# Reading a nanobody interface, one mutant at a time

Let's begin with the surface our nanobody covers. The target is the beta subunit of an aromatic-ring-hydroxylating dioxygenase from Sulfolobaceae, and the site has three parts: a largely hydrophobic strand, a helix that mixes charged and nonpolar side chains, and the loops around them. Every structure and binding outcome we discuss is a computed prediction, with no experimental measurement behind it.

Here is the target: MFPREELTEFVYKEAMLLDEKKYNEWLELFTDDAFYWIPAWEDEENIVTDPNNDVSILYLPTKREMEIYVKRIMSGKAPAYNPHPRTVRMISNIIAEFNEKDYLWKIRYNWTLYVYRNLYKKLETYVGVTEMGIIKDGNGKFKIKYKKVTLINDFIENGILPLI

And here is the starting nanobody: QVQLQESGGGLVQPGGSLRLSCAASGFTSDDFVMYWVRQAPEKGLEWVSTIDLDFGDTYYKDSVKGRFTVSRDNAKNTLYLQMNSLKPEDAAQYYCARNGFLGGRGLMKTYRGQGTQVTVSS

We compare each mutant with the parent sequence, meaning the best design so far. Substitutions are always in the binder, and they carry forward only when the mutant ranks higher.

## D31F and F55I

We start with D31F in CDR1 and F55I in CDR2, and predicted affinity is far lower. In the parent sequence, D31 just grazes target R72, while F55 rests against target K71 and K77. The mutant has no reliable pose, so we cannot inspect its contacts. An aromatic ring may suit those long lysine side chains better than isoleucine does, but either substitution could be responsible.

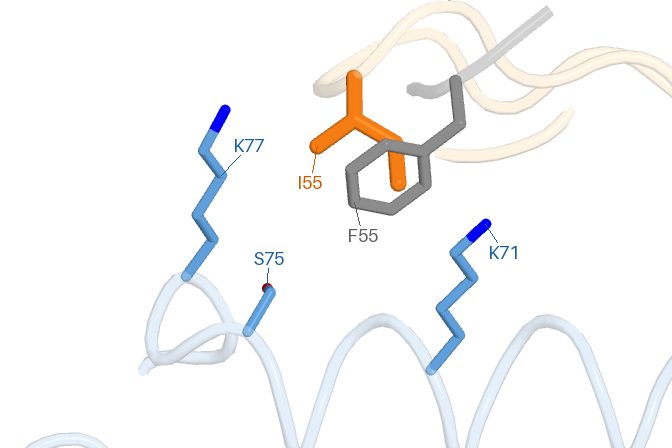
F55I beside target K71, S75 and K77, with the old side chain in gray, the new one in orange and target residues in blue. The close-ups each come from a single predicted structure, whose polar contacts are dashed; the description keeps to bonds found in a majority of the models.

## D31L

Now take D31L alone, which is predicted to impair binding. Again the binder cannot be placed with confidence. Although D31 hardly touches target R72, both mutants that make it hydrophobic fall behind, suggesting that a negative charge near this arginine is useful. We keep the aspartate.

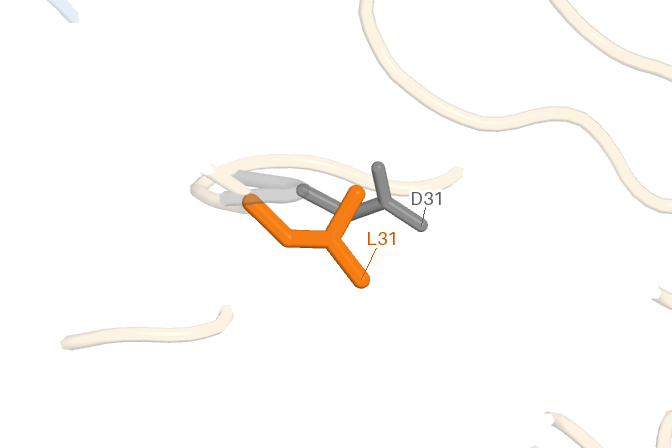
D31L, with no target residue close enough to be drawn.

## R105T

Moving to CDR3, R105T comes out ahead in the prediction. The arginine only brushes target G159, and the threonine makes no lasting contact, so the contacts do not explain the gain. Perhaps it helps to shed a long, positive side chain near a site that already carries several. T105 becomes part of the parent sequence.

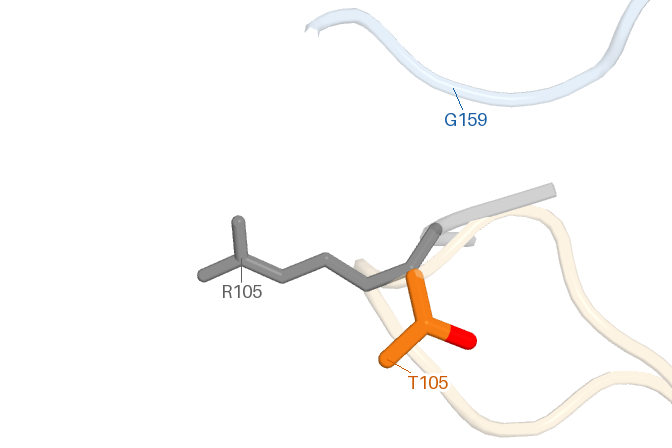
R105T near target G159.

## Y59A

With Y59A in CDR2, the mutant ranks lower. Be careful here, because both chains have a Y59. The binder's tyrosine lies against R64 and I68 on the target helix, and alanine keeps only the R64 contact. Binder T50 switches its hydrogen bond from target R64 to E65, and the backbones of binder S29 and D30 lose theirs to target R72. The ring appears to bridge two helix residues and help seat the neighboring loop.

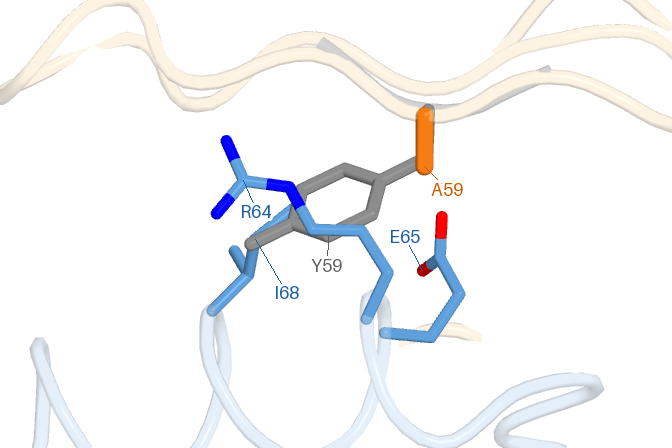
Y59A with target R64, E65 and I68, the old binder laid onto the new pose.

## V33S and G106Y

Pair V33S in CDR1 with G106Y in CDR3, and the nanobody is predicted to bind worse. S33 trades valine's light touch on target I68 for a hydrogen bond to E65. Where glycine scarcely reaches the target, Y106 lies against its F155, I156, G159 and I160 and hydrogen-bonds to the I156 backbone. Meanwhile, binder T50 leaves target R64 for E65, and binder S29 loses its backbone bond to target R72. Notice that added contacts need not make a better design. This pair alone cannot tell us which substitution is costly.

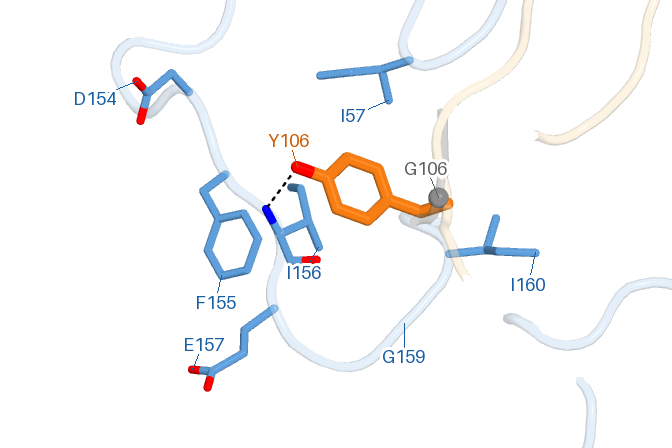
G106Y among target residues including I57, F155, I156, G159 and I160.

## V33G

V33G on its own also comes out behind in the prediction. Glycine, like valine, makes only marginal contact with target I68, but the neighbors rearrange. Binder F32 comes away from target L60 and I68, and new contacts from binder D31, Y35 and W47 evidently do not compensate. Valine may hold CDR1 in a useful shape, which would fit the serine mutant too.

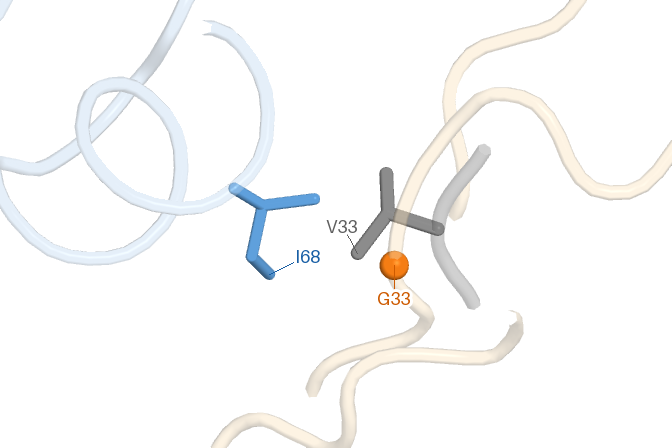
V33G next to target I68.

## M108F

For M108F in CDR3, predicted affinity is much lower. M108 pairs its backbone with that of target S56 and lays its side chain along target S56, L58 and Y59. Phenylalanine keeps the backbone hydrogen bond and touches target I57, L58 and Y59, so locally little seems amiss. Over at the helix, however, binder Y35 and T50 lose their packing against target E65 and R64. A rigid ring may fit the strand only by unsettling the rest of the interface.

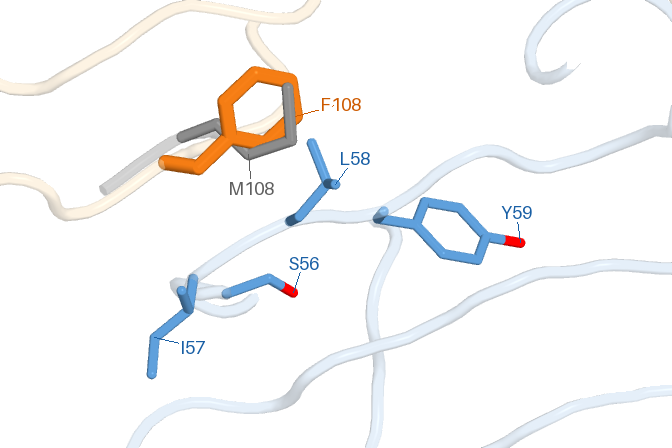
M108F along target S56, I57, L58 and Y59.

## M108F and T110I

Combining M108F with T110I gives another mutant that ranks far lower. T110 merely skims target P51 and N52, whereas I110 reaches target Y59. F108 keeps its backbone bond and its contacts with target L58 and Y59, but binder L107 loses target I57. An extra hydrophobic contact does not rescue the phenylalanine, and we retain neither substitution.

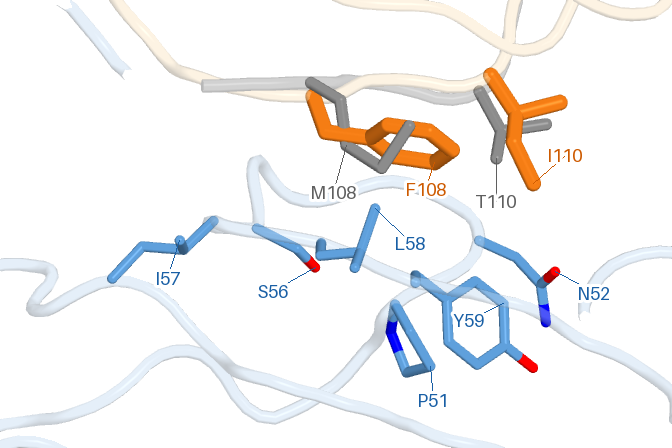
M108F and T110I with target P51, N52 and S56 through Y59.

## D52H and L107M

Together, D52H in CDR2 and L107M in CDR3 are predicted to impair binding severely. In the parent sequence, D52 sits against target I68, and L107 covers target V55 and I57, a natural match for leucine. The mutant yields no dependable pose. It alters contacts with both helix and strand, and we cannot separate the two effects.

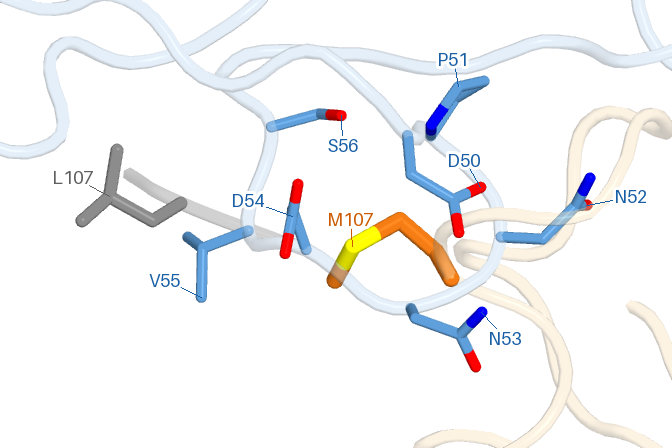
L107M laid onto the parent's pose, with target D50 through S56.

## Y59R

Back in CDR2, Y59R is predicted to bind far worse. The tyrosine's contacts with target R64 and I68 give way to a complex too uncertain to interpret. Arginine would put a positive charge beside target R64, so repulsion plausibly adds to the cost of losing the ring that we saw with alanine.

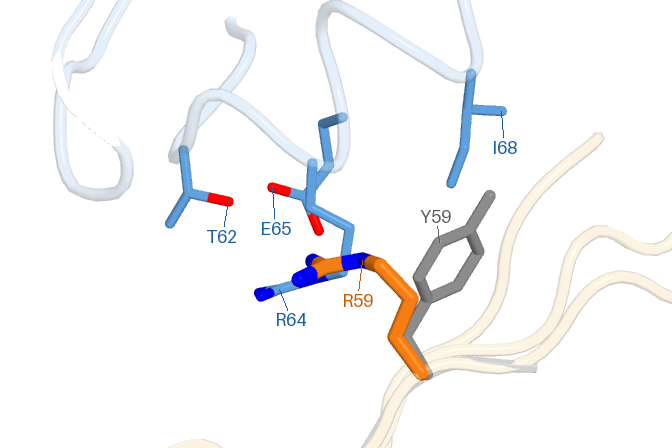
Y59R laid onto the parent's pose, with target T62, R64, E65 and I68.

## N99R and G106R

Two CDR3 substitutions, N99R and G106R, are together predicted to improve binding. N99 hydrogen-bonds to the backbone of target Y59. R99 instead lies against target P61 and forms a salt bridge with E65, an acidic residue on an otherwise rather basic helix face. R106 meets target G159 more fully than glycine does, but brings its charge close to target R72.

Elsewhere, binder K109 gains target V55, while binder S29 and F32 lose contacts with target R72 and binder Y35 leaves target E65. The salt bridge is a tempting explanation, although no mutant isolates it. Both arginines join T105 in the parent sequence.

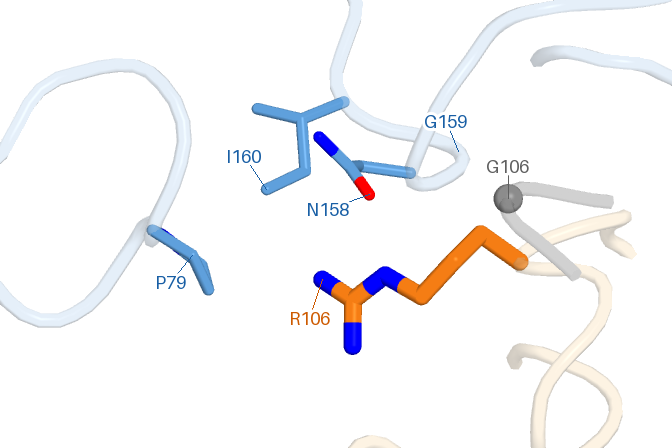
G106R with target P79, N158, G159 and I160.

## R106Y

Change that same position again, R106Y, and predicted affinity is higher. Tyrosine removes the like charge near target R72, keeps the contact with G159 and adds I57 and I156. Binder F101 also gains contact with target Y69. A neutral ring seems better suited to this isoleucine-rich patch, and we carry Y106 forward.

Recall that Y106 ranked lower alongside V33S. Suspicion now falls on the serine, though the two mutants have different parents.

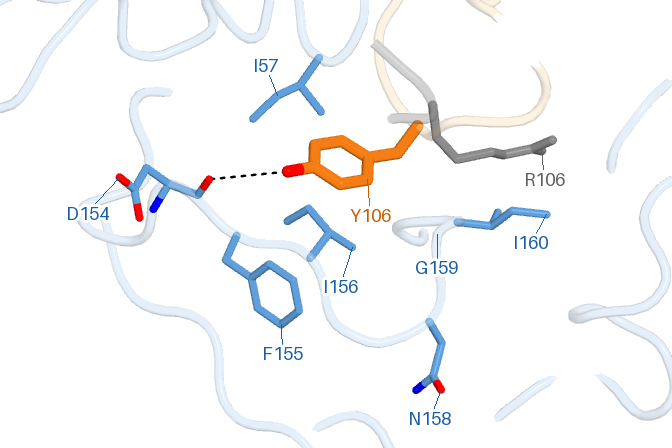
R106Y among target residues including I57, I156, G159 and I160.

## T105A

The T105A mutant ranks lower than this updated parent sequence. Neither residue holds a stable contact with the target, so the interface offers no direct explanation. Threonine is now preferred over both arginine and alanine, possibly because its small, branched, polar side chain influences the shape of CDR3.

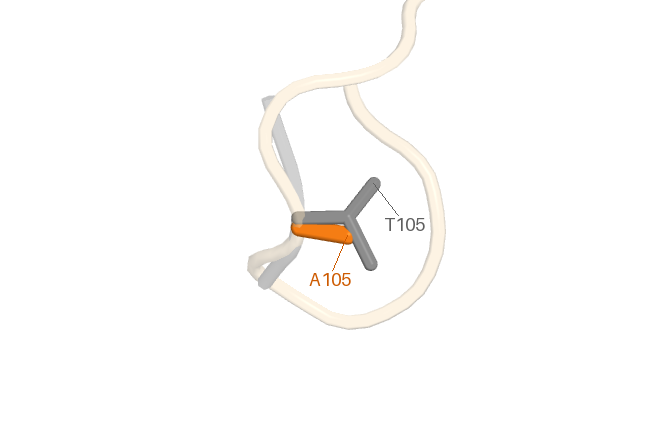
T105A, with no target residue near enough to be shown.

## T110Q

Further along CDR3, T110Q comes out far behind in the prediction. In the current parent sequence, T110 rests against target N52, whereas glutamine only grazes target V55. The pose shifts: binder R99 loses its packing with target Y59 and P61, and binder F32 leaves target E65, although binder S29 regains its bond to target R72. The longer side chain may not fit where the compact threonine sits.

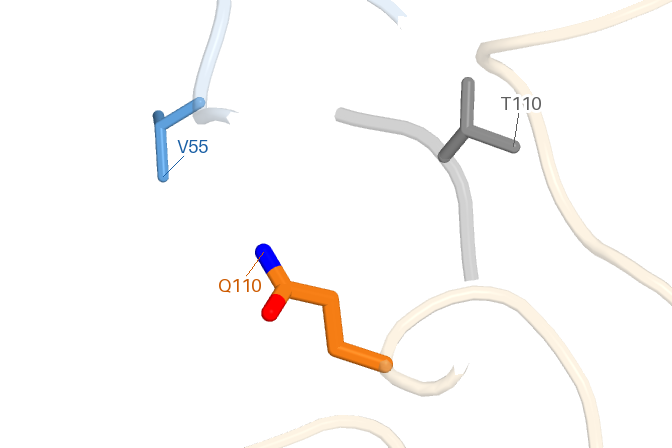
T110Q with target V55, the old binder laid onto the new pose.

## Y59D and F101V

With Y59D in CDR2 and F101V in CDR3, predicted affinity is far lower, and no trustworthy pose emerges. Two rings disappear at once. The tyrosine covers target R64 and I68, while F101 spans strand and helix through target L58, Y69 and R72. You might expect aspartate to pair with target R64, but any such attraction is evidently insufficient. We cannot say how much F101V contributes to the loss.

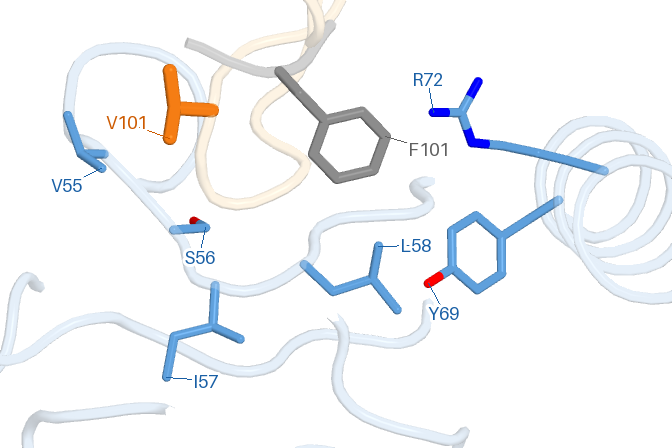
F101V laid onto the parent's pose, with target residues including L58, Y69 and R72.

## Y59G

Removing the side chain altogether, with Y59G, is predicted to impair binding greatly. Glycine loses target I68 and scarcely reaches R64. The backbone of binder T58 picks up a hydrogen bond to target R64, but binder F32 and F101 lose target E65 and Y69, respectively. Every mutant lacking this tyrosine has ranked lower, which suggests that its broad ring is what suits the helix.

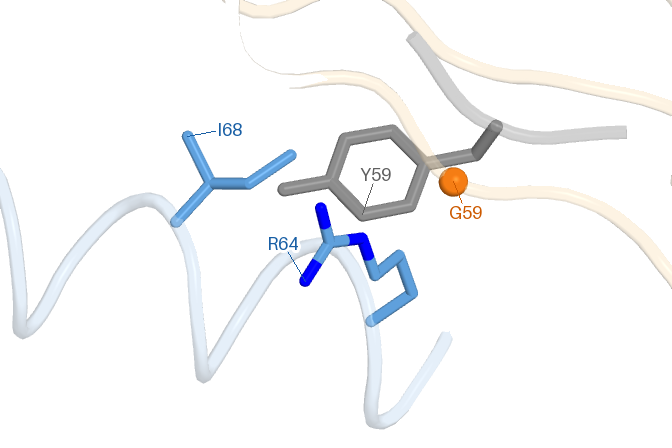
Y59G facing target R64 and I68.

## D52M

Also in CDR2, D52M ranks much lower. Aspartate sits against target I68, while methionine contacts target R72 instead. The pose moves, and binder Y106 loses target G159. So a hydrophobic neighbor does not always call for a hydrophobic replacement. A short, acidic residue may fit best beside this basic helix, consistent with the earlier pair containing D52H.

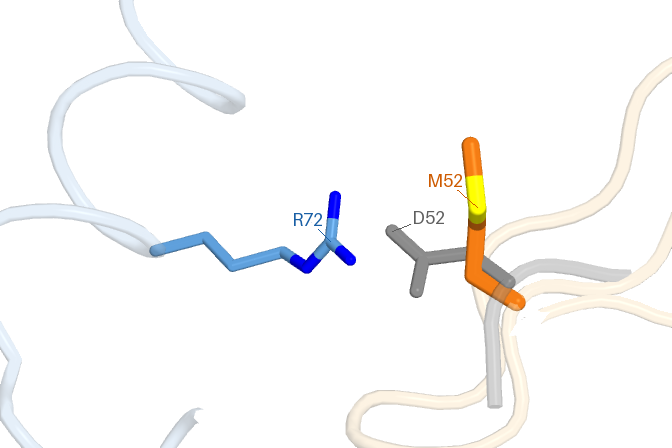
D52M with target R72, the old binder laid onto the new pose.

## M108G

With M108G in CDR3, the nanobody is predicted to bind far worse. The backbone hydrogen bond to target S56 survives, but the packing against target L58 and Y59 is gone. Binder R99 loses its salt bridge to target E65, and binder F32 and F101 lose helix contacts, although binder Y35 gains one. Since both glycine and phenylalanine keep the backbone bond and still fall far behind, methionine's size and flexibility probably matter.

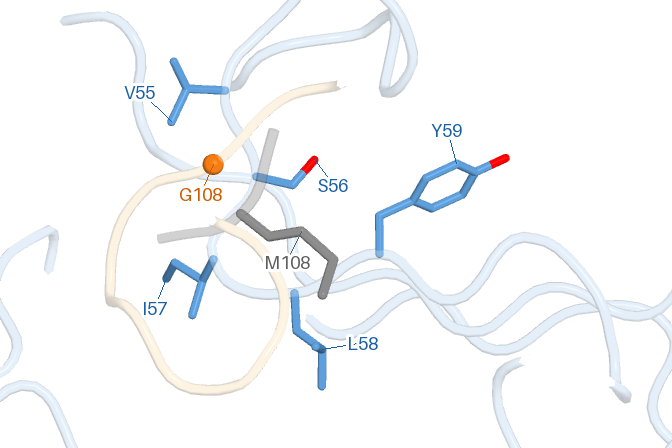
M108G along target V55 through Y59.

## N99R, R105T and G106Y in one sequence

The best design overall is the one we reach with R106Y. It differs from the start by N99R, R105T and G106Y, all in CDR3. It ranks far higher than the starting nanobody, and its interface is predicted with confidence.

Here is its sequence: QVQLQESGGGLVQPGGSLRLSCAASGFTSDDFVMYWVRQAPEKGLEWVSTIDLDFGDTYYKDSVKGRFTVSRDNAKNTLYLQMNSLKPEDAAQYYCARRGFLGGTYLMKTYRGQGTQVTVSS

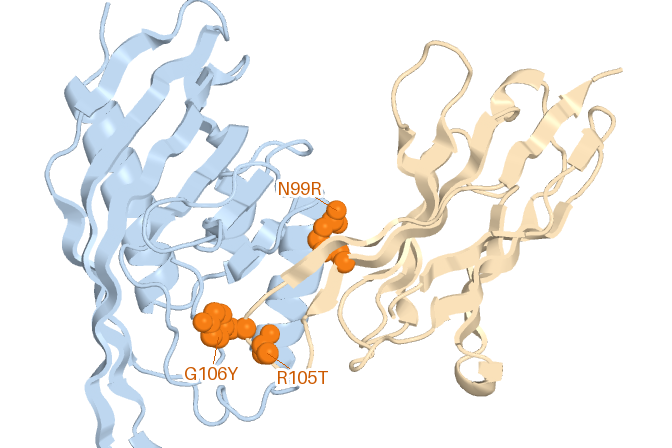
The whole final complex, with the target in pale blue, the binder in pale orange and the side chains from N99R, R105T and G106Y as orange spheres.

## What this target wants from a binder

Along the target helix, the predictions favor aromatic rings surrounded by complementary charges. Binder Y59, lying across target R64 and I68, has the strongest support. Binder F32, F55 and F101 also cover the helix, though none is tested alone. Binder D31 and D54 pair with target R72, and binder D57 with target K71. Binder R99 pairs with target E65, with the caveat that it arrives alongside another substitution.

Along the strand and adjoining loops, the predictions favor well-fitted hydrophobic side chains. That means a flexible methionine at binder position 108, backed by its backbone bond to target S56, and a neutral aromatic at binder position 106 against target I57 and I156. Binder L107 adds contacts with target V55 and I57. Compact residues are preferred at the binder's supporting positions: V33, D52, T105 and T110.

As for what to avoid, the predictions count against removing the ring of binder Y59, making D31 hydrophobic, shrinking V33, lengthening D52 or T110, and replacing M108 with either a rigid ring or glycine. Several of these mutants gain a contact and still rank lower, so judge each substitution by what happens across the whole interface.